Interviewer: The surface this nanobody covers on ClpS, the bacterial ATP-dependent Clp protease adapter protein, consists of two helical stretches and neighboring loop residues.

The target sequence is: MSAMNEQDPRHQEGVAVKERPETRKPPMYQVIMHNDDYTPMEFVVGVLQVVFNKSVPVAHEIMLSVHKGGRGMCGVFPHEVAVAKMNKVHKMARANQFPLRCSVEAT

The starting nanobody is: QVQLVESGGALVQPGGSLRLSCAASGFSVSAFGMRWYRQAPGKEREWVAGMNSFVSKISYEDSVKGRFTISRDDARNTVYLQMNSLKPEDTAVYYCNVQLDDEYWGQGTQVTVSS

Backbone model:
């Protein structure tokens, strides 16, 4: 629920615009973790637990997908949340001197 | 809900021993670097010991080397600091620390070495 002020209705175009309401759900994005040869497996599991709230067994499965398959899907989120989680992974990895990377990809 | 809780601080006599514990929650102590710091009255907080599981590195500040030992118990998700041959200058509040995205600290445990 969220009522807002007249949020920013961009009616500031004196444009004769036909208004049609669009029913849509926010687009969802997946956060993908990528393999590298330097990030320890235990660190990957720890990141998945801290950033993505994965249980140990699930985090291990994702870590194995990254290690063996080159990629692992960490979760699906609205765009801003996916980017924030990707950035948190990067911040955590760099603070610990690892090159671990994630990307945000449309589903 | 990252949390670090130190315990085991006490009053001990010079030459005595004490083991501090840092119980961690919200992350695994085996996955991240864990550190001990201490702060004596009127002084700045100083690093004491660190354990970096990623590169199997354990290191100590010079004045505690040979007397203090950092260790961990992964099943209990706890880091320890074994302190032997304690001296009055070891008197301080001891803090556990981890670097995740941000740095997290416990509230500390008081160690006092005095006759």

How do they meet?

Designer: All structures and binding changes here are computed predictions, not observations. Numbering runs sequentially along each chain, without an antibody scheme. The binder's Phe32 in CDR1 and Phe54 in CDR2 cover largely hydrophobic patches, while its Asp101 and Asp102 in CDR3 pair with target lysines. Each mutant is built on and compared with the template, the best design so far.

Interviewer: Can you tell me whether F32M damages the interface?

Designer: Yes, binding likely suffers badly. The binder's Phe32 rests against the target's Phe43, Gly46, Val50 and Met92, whereas the methionine mutant has no reliable bound arrangement. Both side chains are hydrophobic, so the ring's shape and rigidity probably matter.

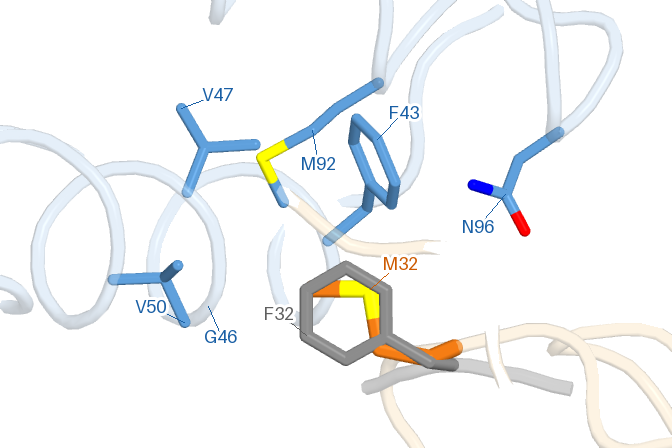
F32M, with the old side chain gray, the new one orange, and target residues including Phe43, Val50 and Met92 blue. Only one of the repeated predictions is pictured each time, with dashes for its possible hydrogen bonds; only those that persist from model to model count as bonds in the text.

Interviewer: Does the S28R/F32L/Q99L mutant lose affinity?

Designer: Yes, predicted affinity falls. In the template, binder Ser28 grazes target Gln49, and binder Gln99 lies against target Ala95. The mutant cannot be placed with confidence. Losing the binder's Phe32 ring is a plausible cause, but the three mutations cannot be separated.

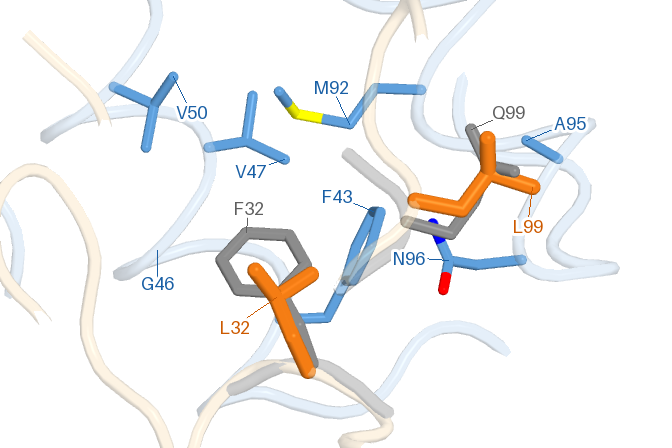
F32L and Q99L laid onto the earlier design's pose, near target Phe43, Met92 and Ala95.

Interviewer: How would Q99H/L100I change engagement with the target?

Designer: It is predicted to weaken engagement greatly. These CDR3 residues face the target's Met92, Ala95 and Asn96, with Leu100 only brushing them. A ring and a beta-branched side chain might fit poorly here, but there are no dependable new contacts to show why.

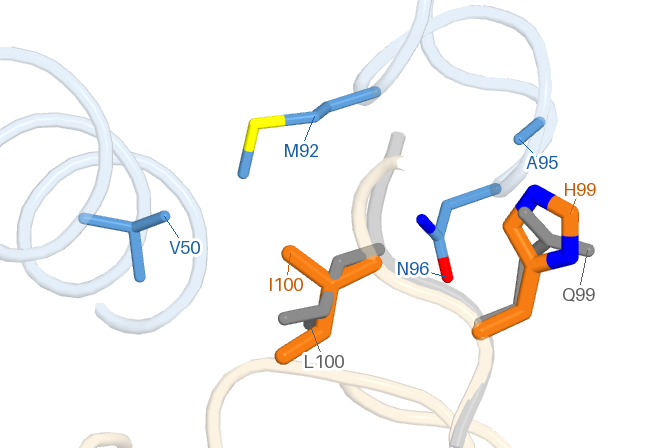
Q99H and L100I beside target Met92, Ala95 and Asn96.

Interviewer: Explain briefly how F27L/D101S changes binding.

Designer: It sharply erodes modelled binding. Binder Phe27 only skims target Val50, but binder Asp101 lies against target Lys88 and Lys91, forming a salt bridge with Lys88. The mutant's placement is uncertain, and either the lost charge or an altered CDR1 could contribute.

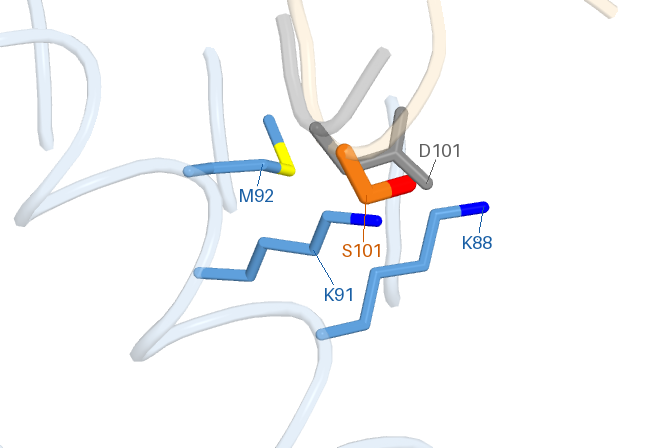
D101S beside target Lys88, Lys91 and Met92.

Interviewer: Is it correct that L100S/D102E outperforms the template?

Designer: No, it is expected to underperform. Serine removes a hydrophobic side chain near target Met92, and glutamate lengthens the acid that pairs with target Lys91. Without a trustworthy bound structure, I cannot say which matters more.

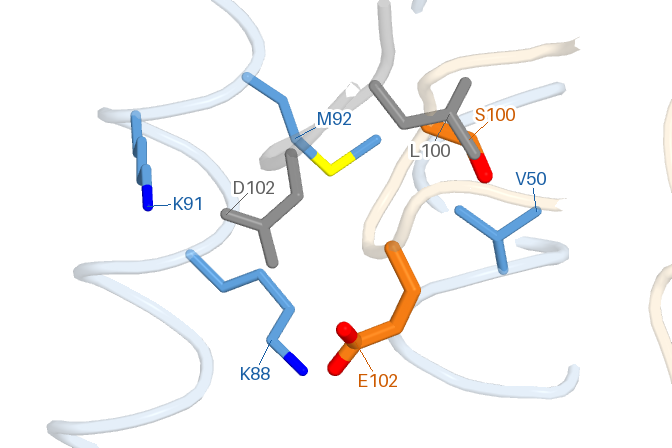
L100S and D102E near target Lys88, Lys91 and Met92.

Interviewer: How does A31H/G33S/F54P change affinity?

Designer: It is predicted to raise it, and this mutant becomes the template. Where binder Ala31 makes only glancing contact, His31 meets target Glu42, Val45 and Gly46 and hydrogen-bonds to Gln49. Binder Ser33 has no lasting contact. Binder Pro54 keeps the contact with target Pro40 but gives up those with Phe43, Asn96 and Phe98. This comparison alone cannot assign credit.

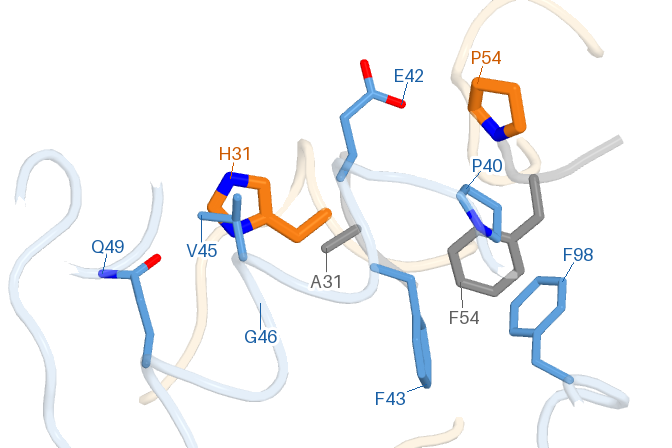
A31H and F54P with target Pro40, Glu42, Gln49 and Phe98.

Interviewer: Would F32V/L100R/D102N damage the interface?

Designer: Yes, predicted binding suffers severely, and no convincing complex emerges. The binder loses its Phe32 ring, Leu100's packing against target Met92, and the charge that pairs with target Lys91. Arginine near the target's lysines may add repulsion.

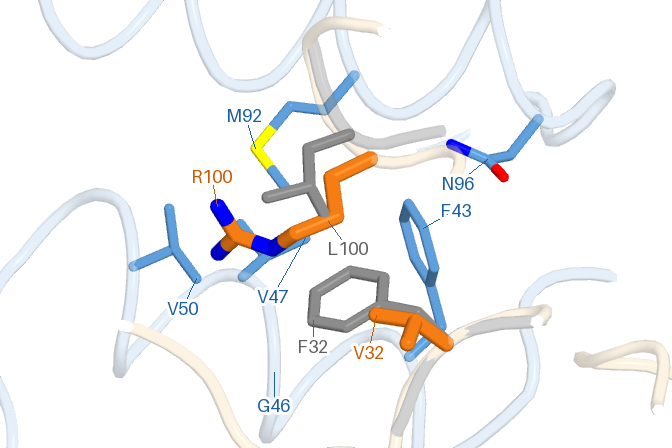
F32V and L100R laid onto the earlier design's pose, near target Phe43, Val50 and Met92.

Interviewer: Does H31A/F32P/L100G lose affinity?

Designer: Yes, the predicted loss is large. All three original side chains sit against the target's helices, and the mutant finds no reliable position. Besides stripping away packing, proline may distort CDR1 and glycine may loosen CDR3.

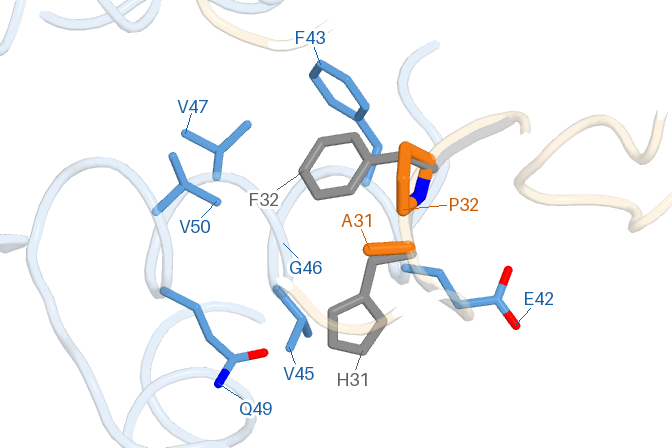
H31A and F32P laid onto the earlier design's pose, near target Glu42, Phe43 and Gln49.

Interviewer: How would H31A alone change engagement?

Designer: It strengthens predicted engagement and is carried forward. Binder Ala31 only brushes target Glu42, Phe43 and Gly46, and the histidine's hydrogen bond is gone. Binder Pro54 gains contact with target Phe98, while binder Leu100 eases off target Met92. These contacts don't readily explain the gain. The template now differs from the start only by G33S/F54P, so that pair appears responsible for the earlier improvement.

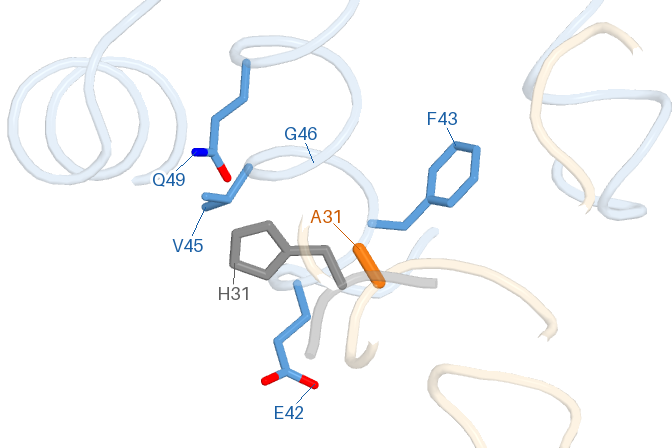
H31A beside target Glu42, Val45, Gly46 and Gln49.

Interviewer: How does S30R/F32A change binding?

Designer: It erodes computed binding heavily, leaving the complex poorly defined. Binder Ser30 has only a light contact with target Glu42, whereas binder Phe32 reaches both helices. Alanine probably leaves that space unfilled, though the arginine may also contribute.

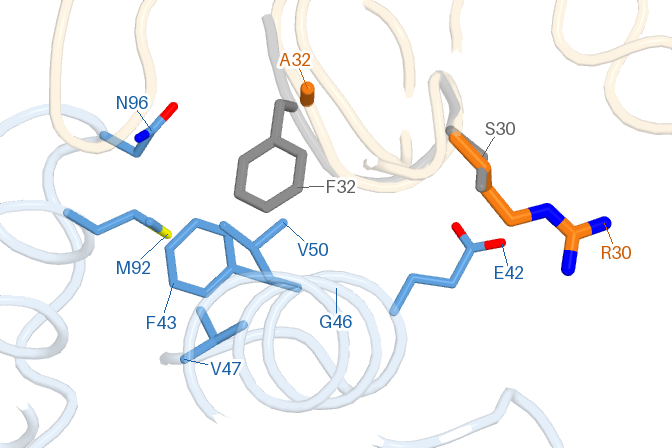
S30R and F32A laid onto the earlier design's pose, near target Glu42, Phe43 and Met92.

Interviewer: Is it fair to say F32N/Q99K/L100I outperforms the template?

Designer: No, it is predicted to fall far short. A polar amide replaces the ring on the hydrophobic patch, a positive charge replaces the glutamine beside target Ala95, and binder position 100 changes its branching. Burying asparagine could be costly, but the new contacts are unresolved.

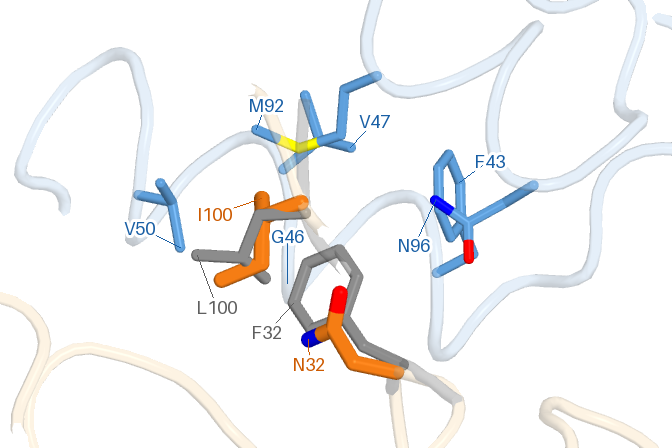
F32N and L100I laid onto the earlier design's pose, near target Phe43, Val50 and Met92.

Interviewer: How does S28T/P54T change affinity?

Designer: It is expected to lower it a great deal. Binder Thr28 gains a hydrogen bond to target Gln49, and binder Leu100 settles against target Met92. However, binder Pro54 covers target Pro40, Glu42 and Phe98, and its replacement hardly reaches Pro40. My inference is that proline's packing, or its restraint on CDR2, outweighs those additions.

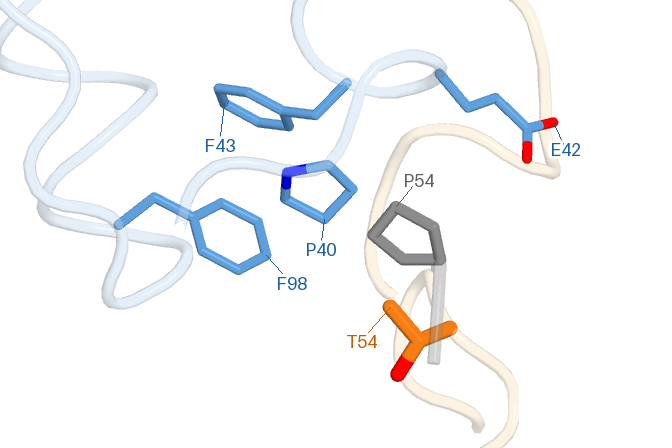
P54T beside target Pro40, Glu42, Phe43 and Phe98.

Interviewer: Can you say whether S30V/F32E/L100I damages the interface?

Designer: Yes, modelled binding suffers greatly, and how the mutant would sit is unclear. Binder Ser30 and Leu100 make only light contacts in the template, while its Phe32 lies among target Phe43, Val50 and Met92. Glutamate would put a charge into those nonpolar surroundings, a plausible penalty, although the other mutations may share the blame.

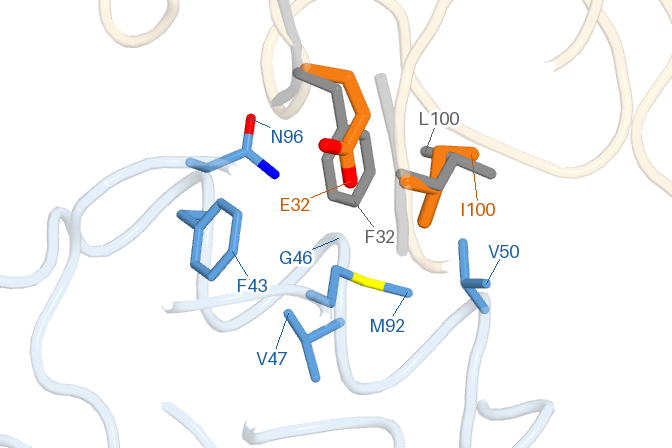
F32E and L100I laid onto the earlier design's pose, near target Phe43, Val50 and Met92.

Interviewer: Does S33A/D101F lose affinity?

Designer: Yes, predicted affinity drops. Binder position 33 still just grazes target Asn96. Binder Phe101 lies against target Val50, Lys88 and Met92 and makes a backbone hydrogen bond to Lys91, but the Lys88 salt bridge disappears. The binder's Phe32 and Leu100 gain packing, while its Pro54 loses target Phe98 and its Gln99 loses target Ala95. The added bulk may shift the binder unfavorably, or the target's lysines may prefer a negative neighbor.

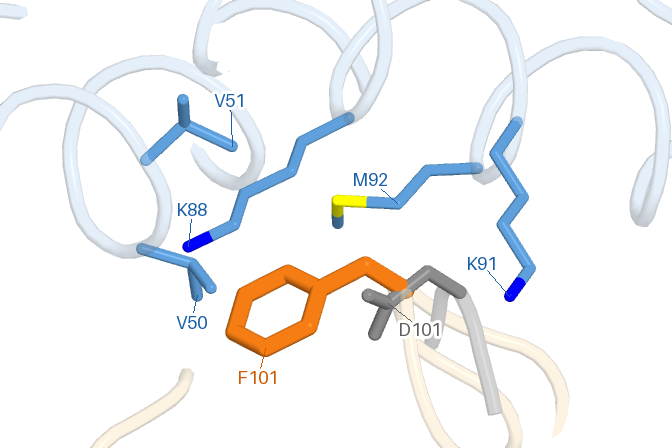
D101F beside target Val50, Lys88, Lys91 and Met92.

Interviewer: How would S33L/E103D change engagement?

Designer: It strengthens computed engagement, and both mutations join the template. Binder Leu33, like the serine, only skims target Asn96, and neither acid at binder position 103 stays in touch with the target. The differences lie elsewhere: the binder's Phe32, Val55 and Leu100 gain packing against target Val47, Phe98 and Met92, respectively. Meanwhile binder Pro54 leaves target Phe98, and binder Asp101 loses its salt bridge to target Lys88. The benefit may come indirectly from how the loops settle, and neither mutation can claim it alone.

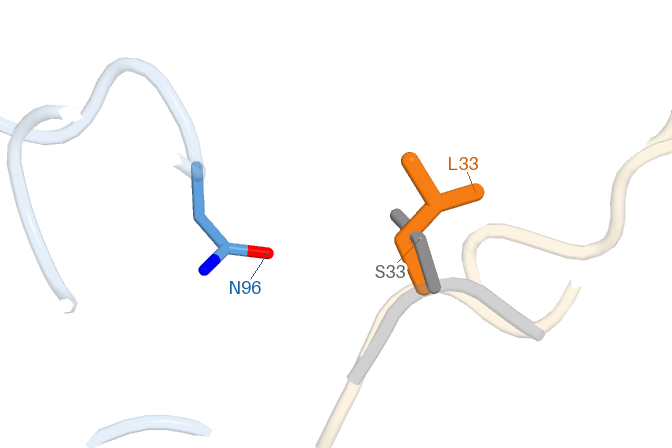
S33L beside target Asn96.

Interviewer: Explain how A31S/Q99V changes binding.

Designer: It boosts predicted binding, and this mutant becomes the template. Binder Ser31 stays small but adds a hydroxyl, and it hydrogen-bonds to the backbone of target Glu42. Where binder Gln99 by now only brushes target Ala95 and Asn96, Val99 nestles against both and makes a backbone hydrogen bond to Asn96. Compact side chains may let both loops approach the helices closely, though their separate contributions are unknown.

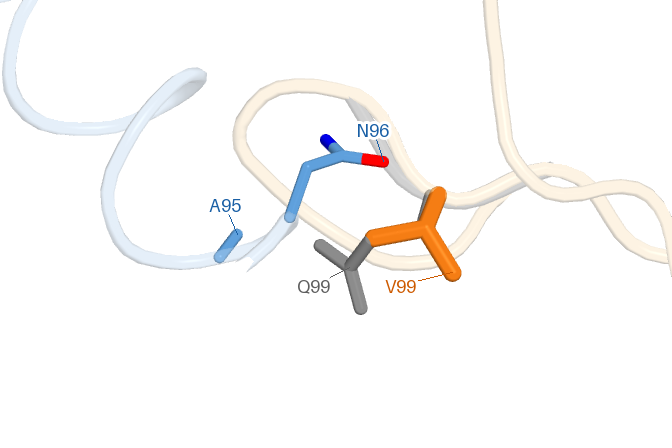
Q99V beside target Ala95 and Asn96.

Interviewer: Is it correct to say S30R/F32Y outperforms the template?

Designer: No, it is expected to underperform by a wide margin. Binder Ser30 now hydrogen-bonds to target Glu42, which Arg30 scarcely meets despite its opposite charge. Binder Tyr32 keeps target Phe43 and Met92 and reaches Asn96, but leaves Gly46, Val47 and Val50. The binder's Leu33 and Arg35 gain contacts, while its Ser31, Pro54 and Val99 each lose one. The tyrosine hydroxyl may not fit the nonpolar patch, or the long arginine may displace the loop.

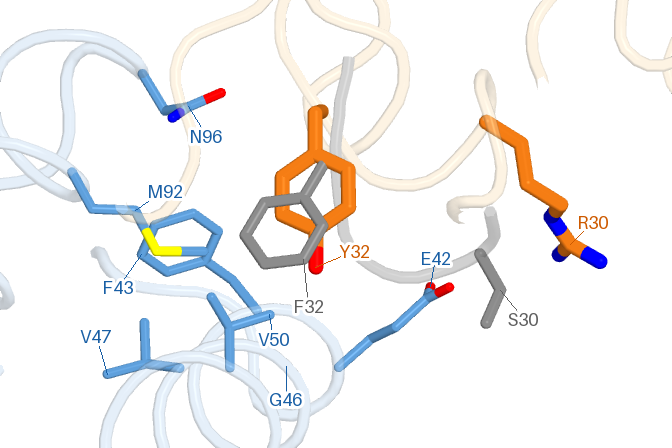
S30R and F32Y near target Glu42, Phe43, Met92 and Asn96.

Interviewer: How does D101E/D102E change affinity?

Designer: Predicted affinity stays about the same, so the template is kept. Binder Glu101 lies against target Lys91 and Met92 instead of Lys88 and Lys91, and binder Glu102 lacks the aspartate's salt bridge to Lys91. Both charges survive, which suggests that negative charge near these lysines matters more than one particular pairing.

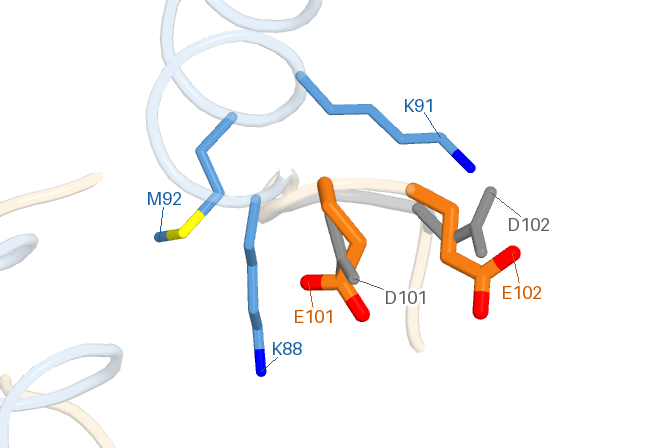
D101E and D102E beside target Lys88, Lys91 and Met92.

Interviewer: Which design is best overall?

Designer: The one carrying A31S/G33L/F54P/Q99V/E103D relative to the start. It is predicted to bind far better than the starting nanobody, with a confidently modelled interface.

Its sequence is: QVQLVESGGALVQPGGSLRLSCAASGFSVSSFLMRWYRQAPGKEREWVAGMNSPVSKISYEDSVKGRFTISRDDARNTVYLQMNSLKPEDTAVYYCNVVLDDDYWGQGTQVTVSS

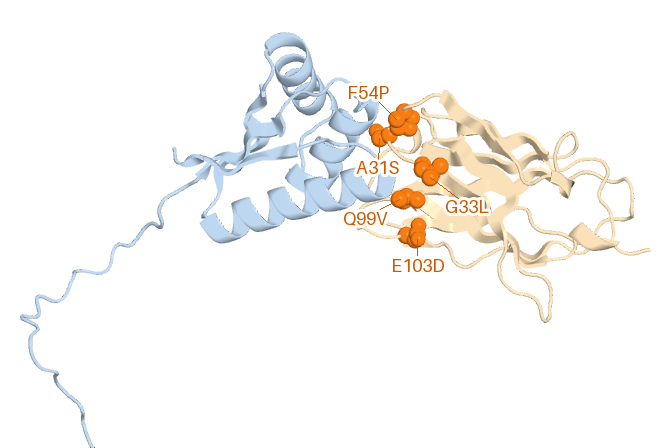
The whole final complex, with the target pale blue, the binder pale orange, and side chains that differ from the start as orange spheres.

Interviewer: So what does this target want from a binder?

Designer: Above all, the predictions favor phenylalanine at binder position 32, against target Phe43, Gly46, Val47, Val50 and Met92. Every mutant replacing it fares worse, although only methionine is tested alone. Around that ring, they favor the binder's serines at 28, 30 and 31, hydrogen-bonding to target Gln49 and Glu42, and its Pro54 and Val55 covering target Pro40, Phe43 and Phe98.

In CDR3, they favor a compact Val99 against target Ala95 and Asn96, a hydrophobic Leu100 against target Met92, and acids at 101 and 102 near the target's lysines. They disfavor histidine at binder position 31 and, with less certainty because the mutations come in combination, arginine at 30, threonine at 54, and the loss of Leu100 or either negative charge.